Designing an antibody Fv against a bacterial acyl carrier protein

This site on a bacterial acyl carrier protein poses a mixed chemical problem. Its helices and loops display aspartate and glutamate side chains right beside exposed hydrophobic ones, so a binder that covers the nonpolar surface must also deal with carboxylates that are costly to take out of water.

Target sequence: MEQIRQVIKKFILENILFEDDENALDYDDSFIEKGIIDSTGVLELVNFIEEEFSVSVDDEEMIPENLDSVNKLAGFVNKKKEN

Starting Fv: VH: QVQLVQSGAEVKKPGSSVKVSCKASGGTSSLPFVSWVRQAPGQGLEWMGWINRNLDAQNYAQKFQGRVIITADESSNTAYMELNSLKSEDTAVYYCAKRADSSESSDGIYSLTAFTIWGQGTMVTVSS VL: DIVLTQTPLSLPVSLGDQASISCRSSQSVLYKYRKIYVHWYLQKPGQSPKLLIYKTSNRLSGVPDRFSGSGSGTDFTLKISRVEAEDLGVYFCSQGGLGGRVTFGAGTKLELK

Folding the sequences together gives this model.
Amino acid sequence: MEQIRQVIKKFILENILFEDDENALDYDDSFIEKGIIDSTGVLELVNFIEEEFSVSVDDEEMIPENLDSVNKLAGFVNKKKEN
Amino acid sequence: QVQLVQSGAEVKKPGSSVKVSCKASGGTSSLPFVSWVRQAPGQGLEWMGWINRNLDAQNYAQKFQGRVIITADESSNTAYMELNSLKSEDTAVYYCAKRADSSESSDGIYSLTAFTIWGQGTMVTVSS
Amino acid sequence: DIVLTQTPLSLPVSLGDQASISCRSSQSVLYKYRKIYVHWYLQKPGQSPKLLIYKTSNRLSGVPDRFSGSGSGTDFTLKISRVEAEDLGVYFCSQGGLGGRVTFGAGTKLELK
């Protein structure tokens, strides 16, 4: 779980935000509400998640409850890997 | 099996607008994520944009930005592509397309933009 | 946006020939660590495109094993080991990179001599 969170946070900071400061993104920050990542950036996260963790993110699963924070993403990935 | 069924052919005058529908039928899909692709007669494929209803998001190809509006109707599993200010070069077959995800195919497609499911196409002819 | 250049644009063959179609991308990566993958479609006359190969080399179920995809960096290839009549049509490569933004190659028409 913590390894998954750190991989996701690093990807977002480096590739979406272009930010070195780890304090720029908390694990529970809403991507959409805080304007950290727009909805098209969330699709880049889905591409990254599928490739990095070898899990499928089905079209009906692309919802804010699964995708809208580092913690939500990590929980989703962990759930898909336990199957 | 999920199928995408599009509205019928249209003949339009320059300067008008067209709105093409794409409805998911069969299977379990409510069509939350779909792309639009067009093809002029004898020409190649040209991606226009996508909509993701559950993320309330759209993305359009730069060529069509400002002229295309892609929308979705939650209750009917239908997406729409509206193209405004039509010109003769907009004469084309318009397709909706999506990947089949793991709920729709046992093969599992790990790419959002590898389109395994296509509508039948809608011919839009723009002539004076 | 990423430009995909297909060659040749027309490929005349005899049945039983091997065919090879090239797709070259204008760049080798989407962003820092993400490589470009291409997908291959066949469009037969009067039909919608049909996906054959996704992410460069993954053949869909039901696609004959005479079709193979390969490549890396900027250079991608679709090969057909023995062309059959049902293989005739127009082949497109595509990529779906940043923001799910899709681009297609111009197409390669596989046709009888």

All structures and effects on binding described here come from computation, not experiment. Numbering runs sequentially along each chain and follows no antibody scheme. Binder residues are marked VH or VL, and unmarked residues belong to the target. Each variant is made from, and compared with, the best design so far, called the parent.

In the starting model, VH Phe33, VH Trp50, VH Leu55 and VH Leu112 cover the hydrophobic surface around Val42, Leu43 and Met62. VH Lys98 pairs with Asp59, VH Arg99 with Glu50 and Asp59, and VL Arg34 with Glu44 and Glu51.

The first variant combines VH Asn52Ile, VH Lys98Asn and VL Arg34Tyr, and predicted affinity decreases. The isoleucine packs against Val42, Leu43 and Met62, where asparagine made little contact. However, VH Asn98 gives up the salt bridge to Asp59, and VL Tyr34 trades those to Glu44 and Glu51 for packing and a hydrogen bond to the Glu44 backbone. The lost charge pairing probably outweighs the added packing, and the starting design remains the parent.

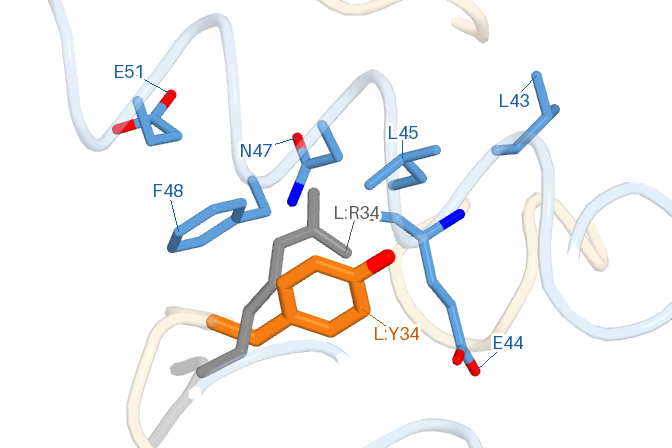
VL Arg34Tyr near Glu44, Asn47 and Glu51, with the old side chain in gray, the new one in orange and target residues in blue. Only one of the repeated predictions is pictured each time, with dashes for its possible hydrogen bonds; the discussion ignores those that don't recur across predictions.

With VH Leu55Val, VH Arg99Ser and VH Leu112Trp, predicted affinity decreases sharply. The complex cannot be modelled reliably, so only the old contacts offer clues. The mutations shorten a side chain lying on Val42 and Met62 through Pro64, remove the arginine that bridges Glu50 and Asp59, and put a bulky ring where leucine fitted against Val46, Asn47 and Met62. Any of these could be responsible.

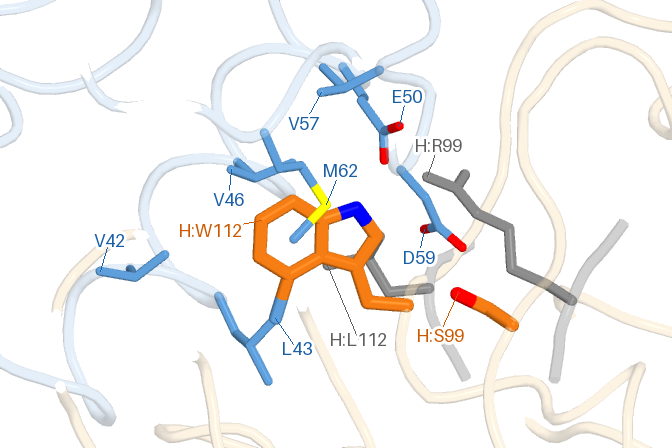
VH Leu112Trp and VH Arg99Ser, with Val46, Glu50, Val57, Asp59 and Met62.

Predicted affinity increases with VH Leu55Tyr, VH Ser102Arg and VL Lys32Asn. The tyrosine keeps the leucine's contacts with Val42, Met62, Ile63 and Pro64 and extends to Ile32 and Ser39. VH Arg102 loses the serine's side-chain hydrogen bond to Asp58, keeps the backbone one and rests against Ser56. VL residue 32 only grazes the target before and after, while VL Tyr31 leaves Phe11 and Asn15. Wider coverage of the hydrophobic patch is a plausible cause, though no mutation is isolated. All three carry forward.

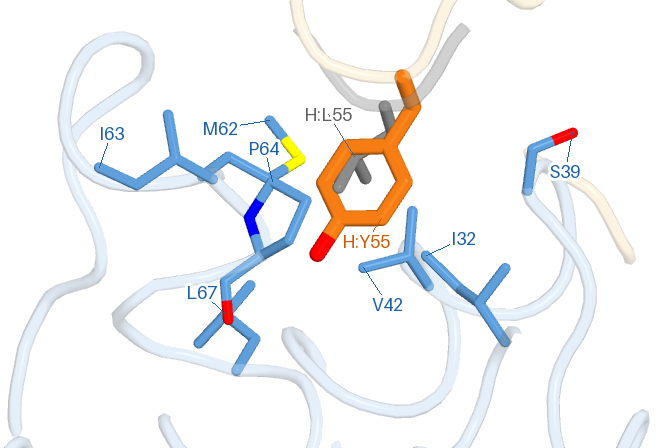
VH Leu55Tyr among Ile32, Ser39, Val42, Met62, Ile63 and Pro64.

VH Lys98His, on its own, greatly decreases predicted affinity. The lysine forms a salt bridge with Asp59, whereas the histidine variant yields no dependable binding geometry. Histidine is shorter, more rigid and mostly uncharged at neutral pH, so it is probably a poor substitute beside this carboxylate. The parent keeps its lysine.

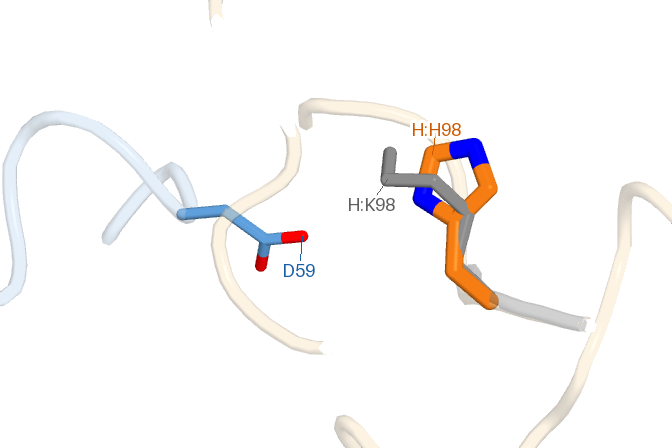
VH Lys98His beside Asp59, with the variant laid onto the parent's pose.

VH Asp101Asn, also on its own, increases predicted affinity. The aspartate sits close to the like charges of Asp58, Asp59 and Glu60. Asparagine has nearly the same shape and preserves both the packing on Asp58 and the hydrogen bond to the Asp59 backbone, while adding a hydrogen bond to Glu60. The likely benefit is that a repelled carboxylate becomes a neutral donor. This variant becomes the parent.

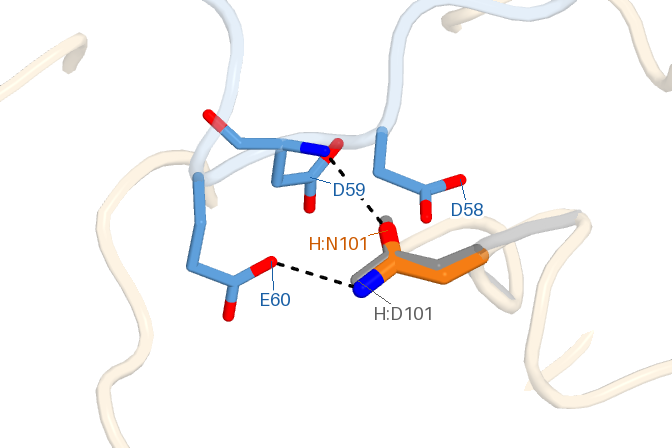
VH Asp101Asn with Asp58, Asp59 and Glu60.

The next variant carries VH Arg102Ser, VL Tyr37Ser and VL Leu98Ala, and predicted affinity increases. The restored VH Ser102 hydrogen bonds to Ser56 and Asp58. The smaller VL side chains withdraw from the target, giving up the tyrosine's hydrogen bond to Glu51 and the leucine's packing on Glu44. Meanwhile VL Tyr33 replaces VL Gly99 as a hydrogen bond partner of Glu44, and VH Arg99 regains a salt bridge to Asp59. The gain may come from this rearranged polar network, and all three mutations pass into the new parent.

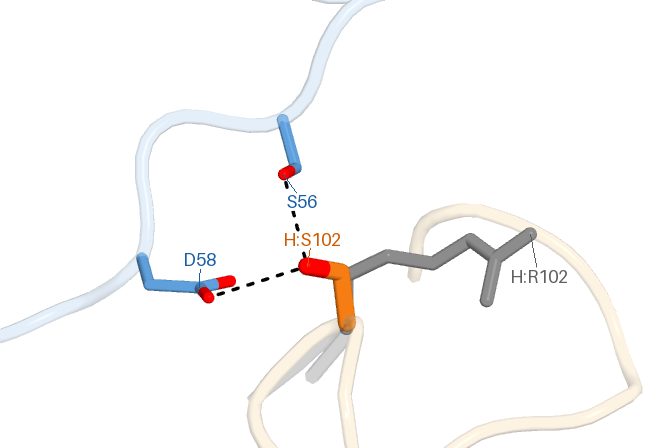
VH Arg102Ser next to Ser56 and Asp58.

VH Lys98Arg leaves predicted affinity essentially unchanged. Arginine only brushes Asp59, where lysine makes a salt bridge, and VH Ser102 loses its hydrogen bond to Ser56. Taken with the histidine and asparagine variants, this suggests that a long, positive side chain near the acidic patch matters more than the exact bridge. The parent is retained.

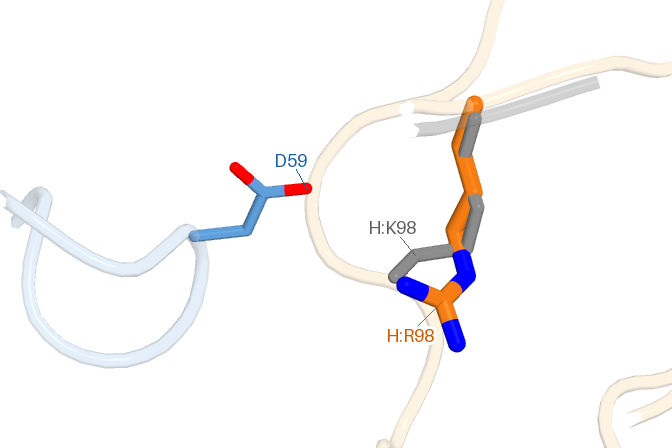
VH Lys98Arg beside Asp59.

Combining VH Ser29Gly, VH Leu31Gly and VL Arg34Tyr produces a large decrease in predicted affinity. The serine's hydrogen bond to Glu60 disappears, and VL Tyr34 finds no stable contact to replace the arginine's salt bridge to Glu44 and hydrogen bond to Asn47. VH residue 31 is marginal to the interface in both forms, but nearby VH Pro32 and VH Phe33 lose packing on Glu60 and Asp59, respectively. The glycines may loosen CDR-H1, adding to the cost of the lost charge.

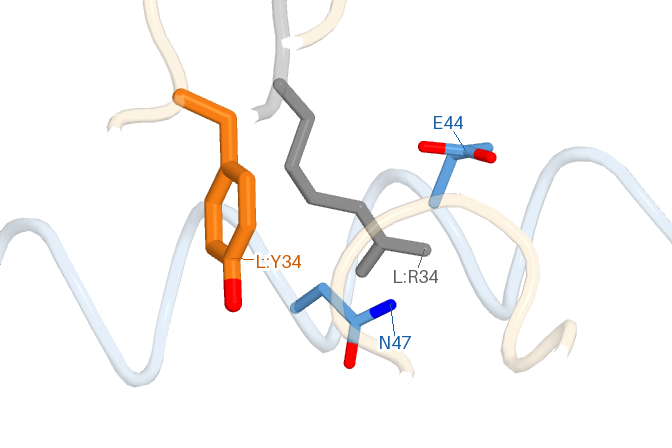
VL Arg34Tyr with Glu44 and Asn47.

Predicted affinity decreases with VH Asn52Leu, VH Tyr55Phe and VH Ile109Ser. The leucine packs against Val42 and Met62, and the phenylalanine exchanges Ile32 and Ser39 for Ile37 and Leu67. VH Ile109 lies across Glu50, Ser54, Val55 and Ser56, whereas serine covers only Ser56 and hydrogen bonds to Asp58. The reduced coverage there, or the missing tyrosine hydroxyl, could account for the decrease.

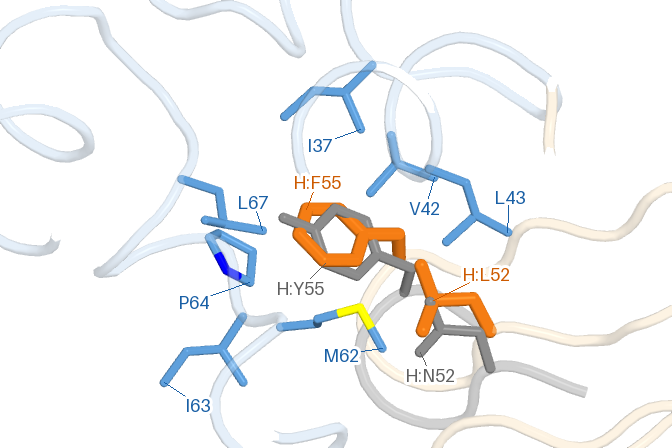
VH Tyr55Phe and VH Asn52Leu near Ile37, Val42, Met62, Pro64 and Leu67.

When VH Asn54Gly, VH Arg99Tyr and VL Tyr33Phe are made together, predicted affinity decreases steeply. VH Tyr99 hydrogen bonds to the backbone of Val57 and Asp59 but cannot replace the salt bridges to Glu50 and Asp59. VL Phe33 lacks the hydroxyl that bonded to Glu44 and also loses the packing on Phe11, Asn15 and Glu44, while VH Gly54 hardly reaches Ile63. Several carboxylates lose partners at once, which probably explains the size of the effect.

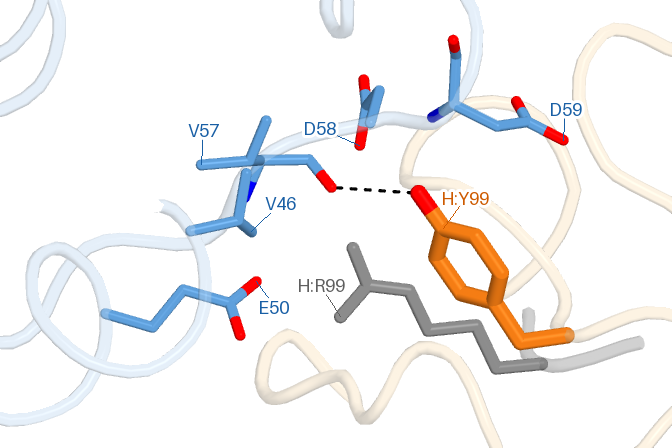
VH Arg99Tyr with Glu50, Val57, Asp58 and Asp59.

A variant with VH Tyr55Leu, VH Ala57Leu and VH Asn101Lys has about the same predicted affinity as the parent. VH Leu55 retreats to Met62, Ile63 and Pro64, while VH Leu57 covers Asp38, Ser39 and Val42, part of the surface the tyrosine vacates. VH Lys101 loses the asparagine's hydrogen bonds and, despite its charge, scarcely meets Asp58 and Glu60. Gains and losses may cancel, and none of the mutations is kept.

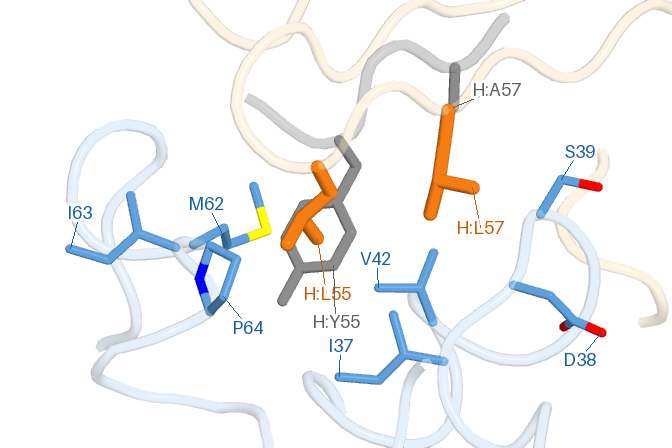
VH Tyr55Leu and VH Ala57Leu among Asp38, Ser39, Val42, Met62, Ile63 and Pro64.

VH Asn59Arg, VL Tyr31Phe and VL Gly99Ser together decrease predicted affinity. The arginine gains a hydrogen bond to Thr40 but no salt bridge, VL Phe31 loses the tyrosine's contact with Glu44, and VL residue 99 stays peripheral. Elsewhere, the links from VH Ser29 to Glu60, VH Arg99 to Asp59 and VH Ser102 to Ser56 are lost. The new contacts apparently do not repay these losses.

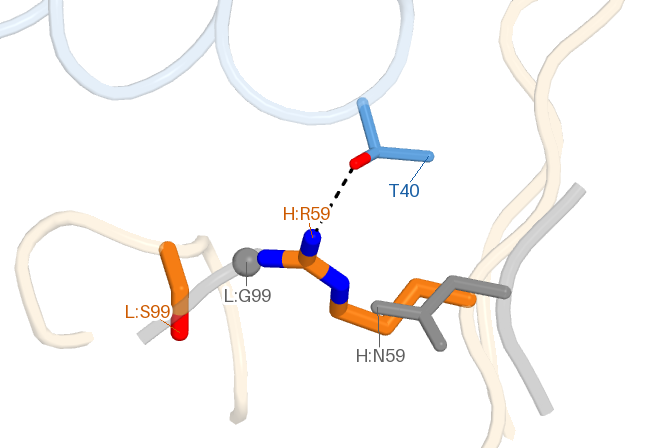
VL Gly99Ser and VH Asn59Arg near Thr40.

With VH Asn52Pro alone, predicted affinity decreases greatly. Proline packs against Ser39, Val42 and Leu43, where asparagine only skims the surface, so local contact does not explain the result. Its ring restricts the backbone and removes an amide hydrogen, which may distort CDR-H2. Consistent with a wider disturbance, VH Trp50 leaves Thr40, and VH Pro32 leaves Asp59 and Glu60.

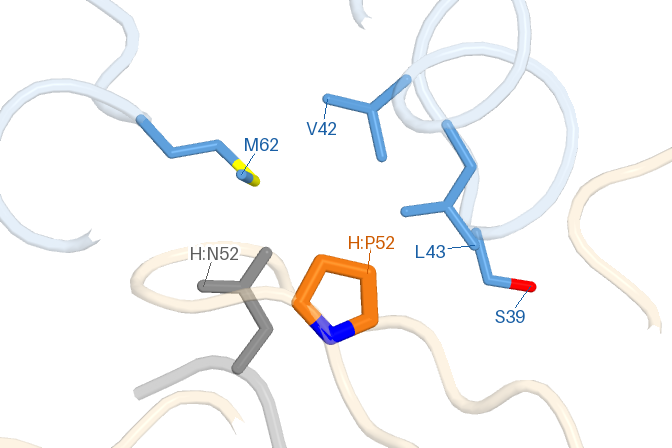
VH Asn52Pro with Ser39, Val42, Leu43 and Met62.

The combination of VH Phe33Asn, VH Tyr55Phe and VL Lys55Ser decreases predicted affinity. VH Asn33 hydrogen bonds to Asp59 but no longer covers Leu43, and VL Ser55 gives up a salt bridge to Glu51. VH Phe55 still packs broadly on the hydrophobic patch, although it loses Ser39. The Fv also shifts on the target and VH Arg99 loses its bridge to Asp59, so the cost cannot be assigned to one mutation.

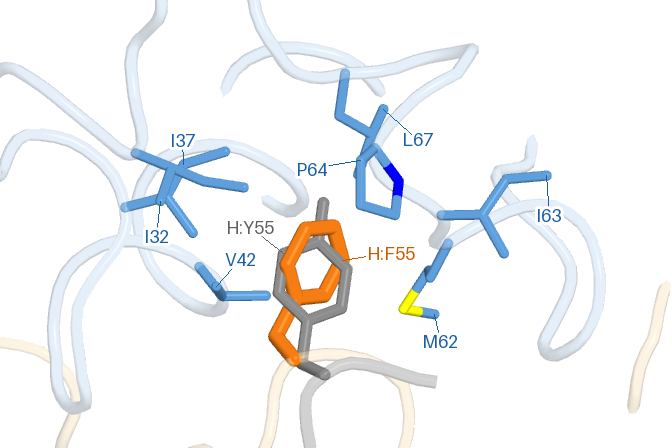
VH Tyr55Phe among Ile32, Ile37, Val42, Met62, Ile63, Pro64 and Leu67.

For VH Ala57Arg, VH Leu112Glu and VL Tyr33Trp, the decrease in predicted affinity is large. The glutamate still lies against Leu43 and Val46, but it brings a negative charge onto that nonpolar surface and close to Glu50 and Asp59. VL Trp33 packs against Phe11 and Phe48 and loses the hydrogen bond to Glu44, while VH Arg57 simply touches Ser39 as alanine does. Repulsion and desolvation make the glutamate a likely contributor, though it is not tested alone.

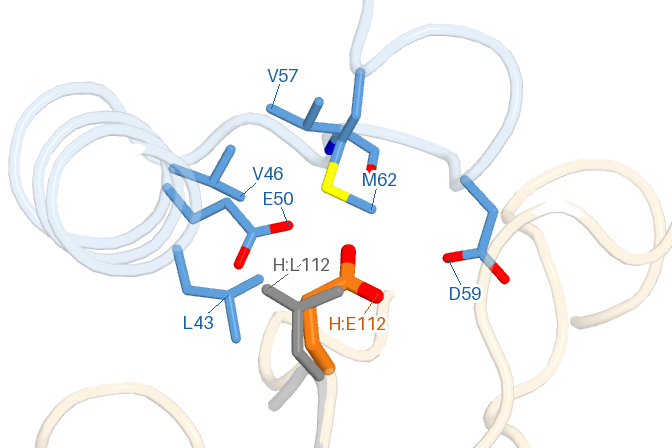
VH Leu112Glu with Leu43, Val46, Glu50, Asp59 and Met62.

VH Asn52Leu by itself makes no appreciable difference to predicted affinity, and the parent stands. Leucine adds packing on Met62, and the VL Gly99 backbone gains a hydrogen bond to Glu44, without evident benefit. This suggests that the earlier decrease with this leucine owes more to its companions, VH Tyr55Phe and VH Ile109Ser.

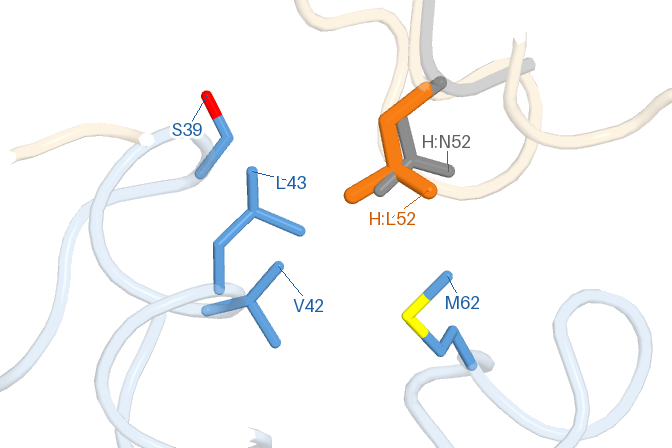
VH Asn52Leu near Ser39, Val42, Leu43 and Met62.

With VH Tyr55Phe, VH Ile109Ser and VL Arg34Leu, predicted affinity decreases sharply. Phenylalanine again trades Ile32 and Ser39 for Ile37 and Leu67, and VH Ser109 makes only faint contact with Val55 and Ser56. VL Leu34 loses the arginine's hold on Glu44 and Asn47. The same two VH mutations cost less when paired with VH Asn52Leu, so losing VL Arg34 probably accounts for the extra drop.

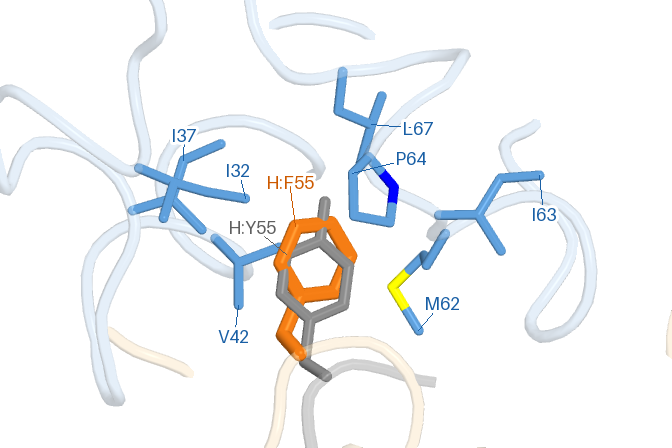
VH Tyr55Phe with Ile37, Val42, Met62, Ile63, Pro64 and Leu67.

The best design overall is the parent established by the sixth variant. It differs from the start by VH Leu55Tyr, VH Asp101Asn, VL Lys32Asn, VL Tyr37Ser and VL Leu98Ala, with VH residue 102 back at serine. Its predicted affinity is much higher than that of the starting Fv, and its interface is modelled with confidence.

Final Fv: VH: QVQLVQSGAEVKKPGSSVKVSCKASGGTSSLPFVSWVRQAPGQGLEWMGWINRNYDAQNYAQKFQGRVIITADESSNTAYMELNSLKSEDTAVYYCAKRANSSESSDGIYSLTAFTIWGQGTMVTVSS VL: DIVLTQTPLSLPVSLGDQASISCRSSQSVLYNYRKISVHWYLQKPGQSPKLLIYKTSNRLSGVPDRFSGSGSGTDFTLKISRVEAEDLGVYFCSQGGAGGRVTFGAGTKLELK

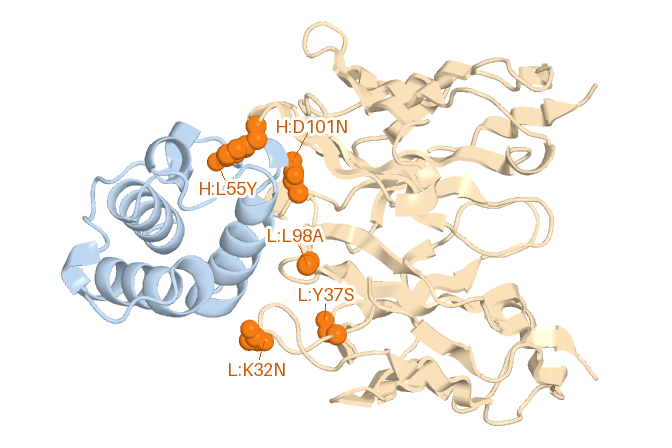
The whole final complex, with the target in pale blue, the binder in pale orange and the side chains that differ from the start as orange spheres.

The predictions favor a binder that meets the target's carboxylates with well-placed positive charges: lysine or arginine at VH 98 near Asp59, arginine at VH 99 between Glu50 and Asp59, arginine at VL 34 against Glu44, and possibly lysine at VL 55 against Glu51. Neutral hydrogen bond donors complete this network, most clearly asparagine at VH 101, along with VH Ser29, VH Ser102 and VL Tyr33.

On the nonpolar surface, they favor tyrosine at VH 55 over Val42 and Met62 through Pro64, although leucine is tolerated there in a variant that also has leucine at VH 57. VH Phe33, VH Trp50 and VH Leu112 cover the area around Leu43, and VH Ile109 covers the Ser54 to Ser56 loop. Only VH positions 52, 98 and 101 are tested singly, so the other preferences are less certain. The predictions argue against acidic side chains at VH 101 or VH 112, neutral replacements for the charge-pairing residues, proline at VH 52 and perhaps added glycines in CDR-H1. Extra packing or positive charge does not by itself increase predicted affinity, especially where it disturbs the polar contacts already in place.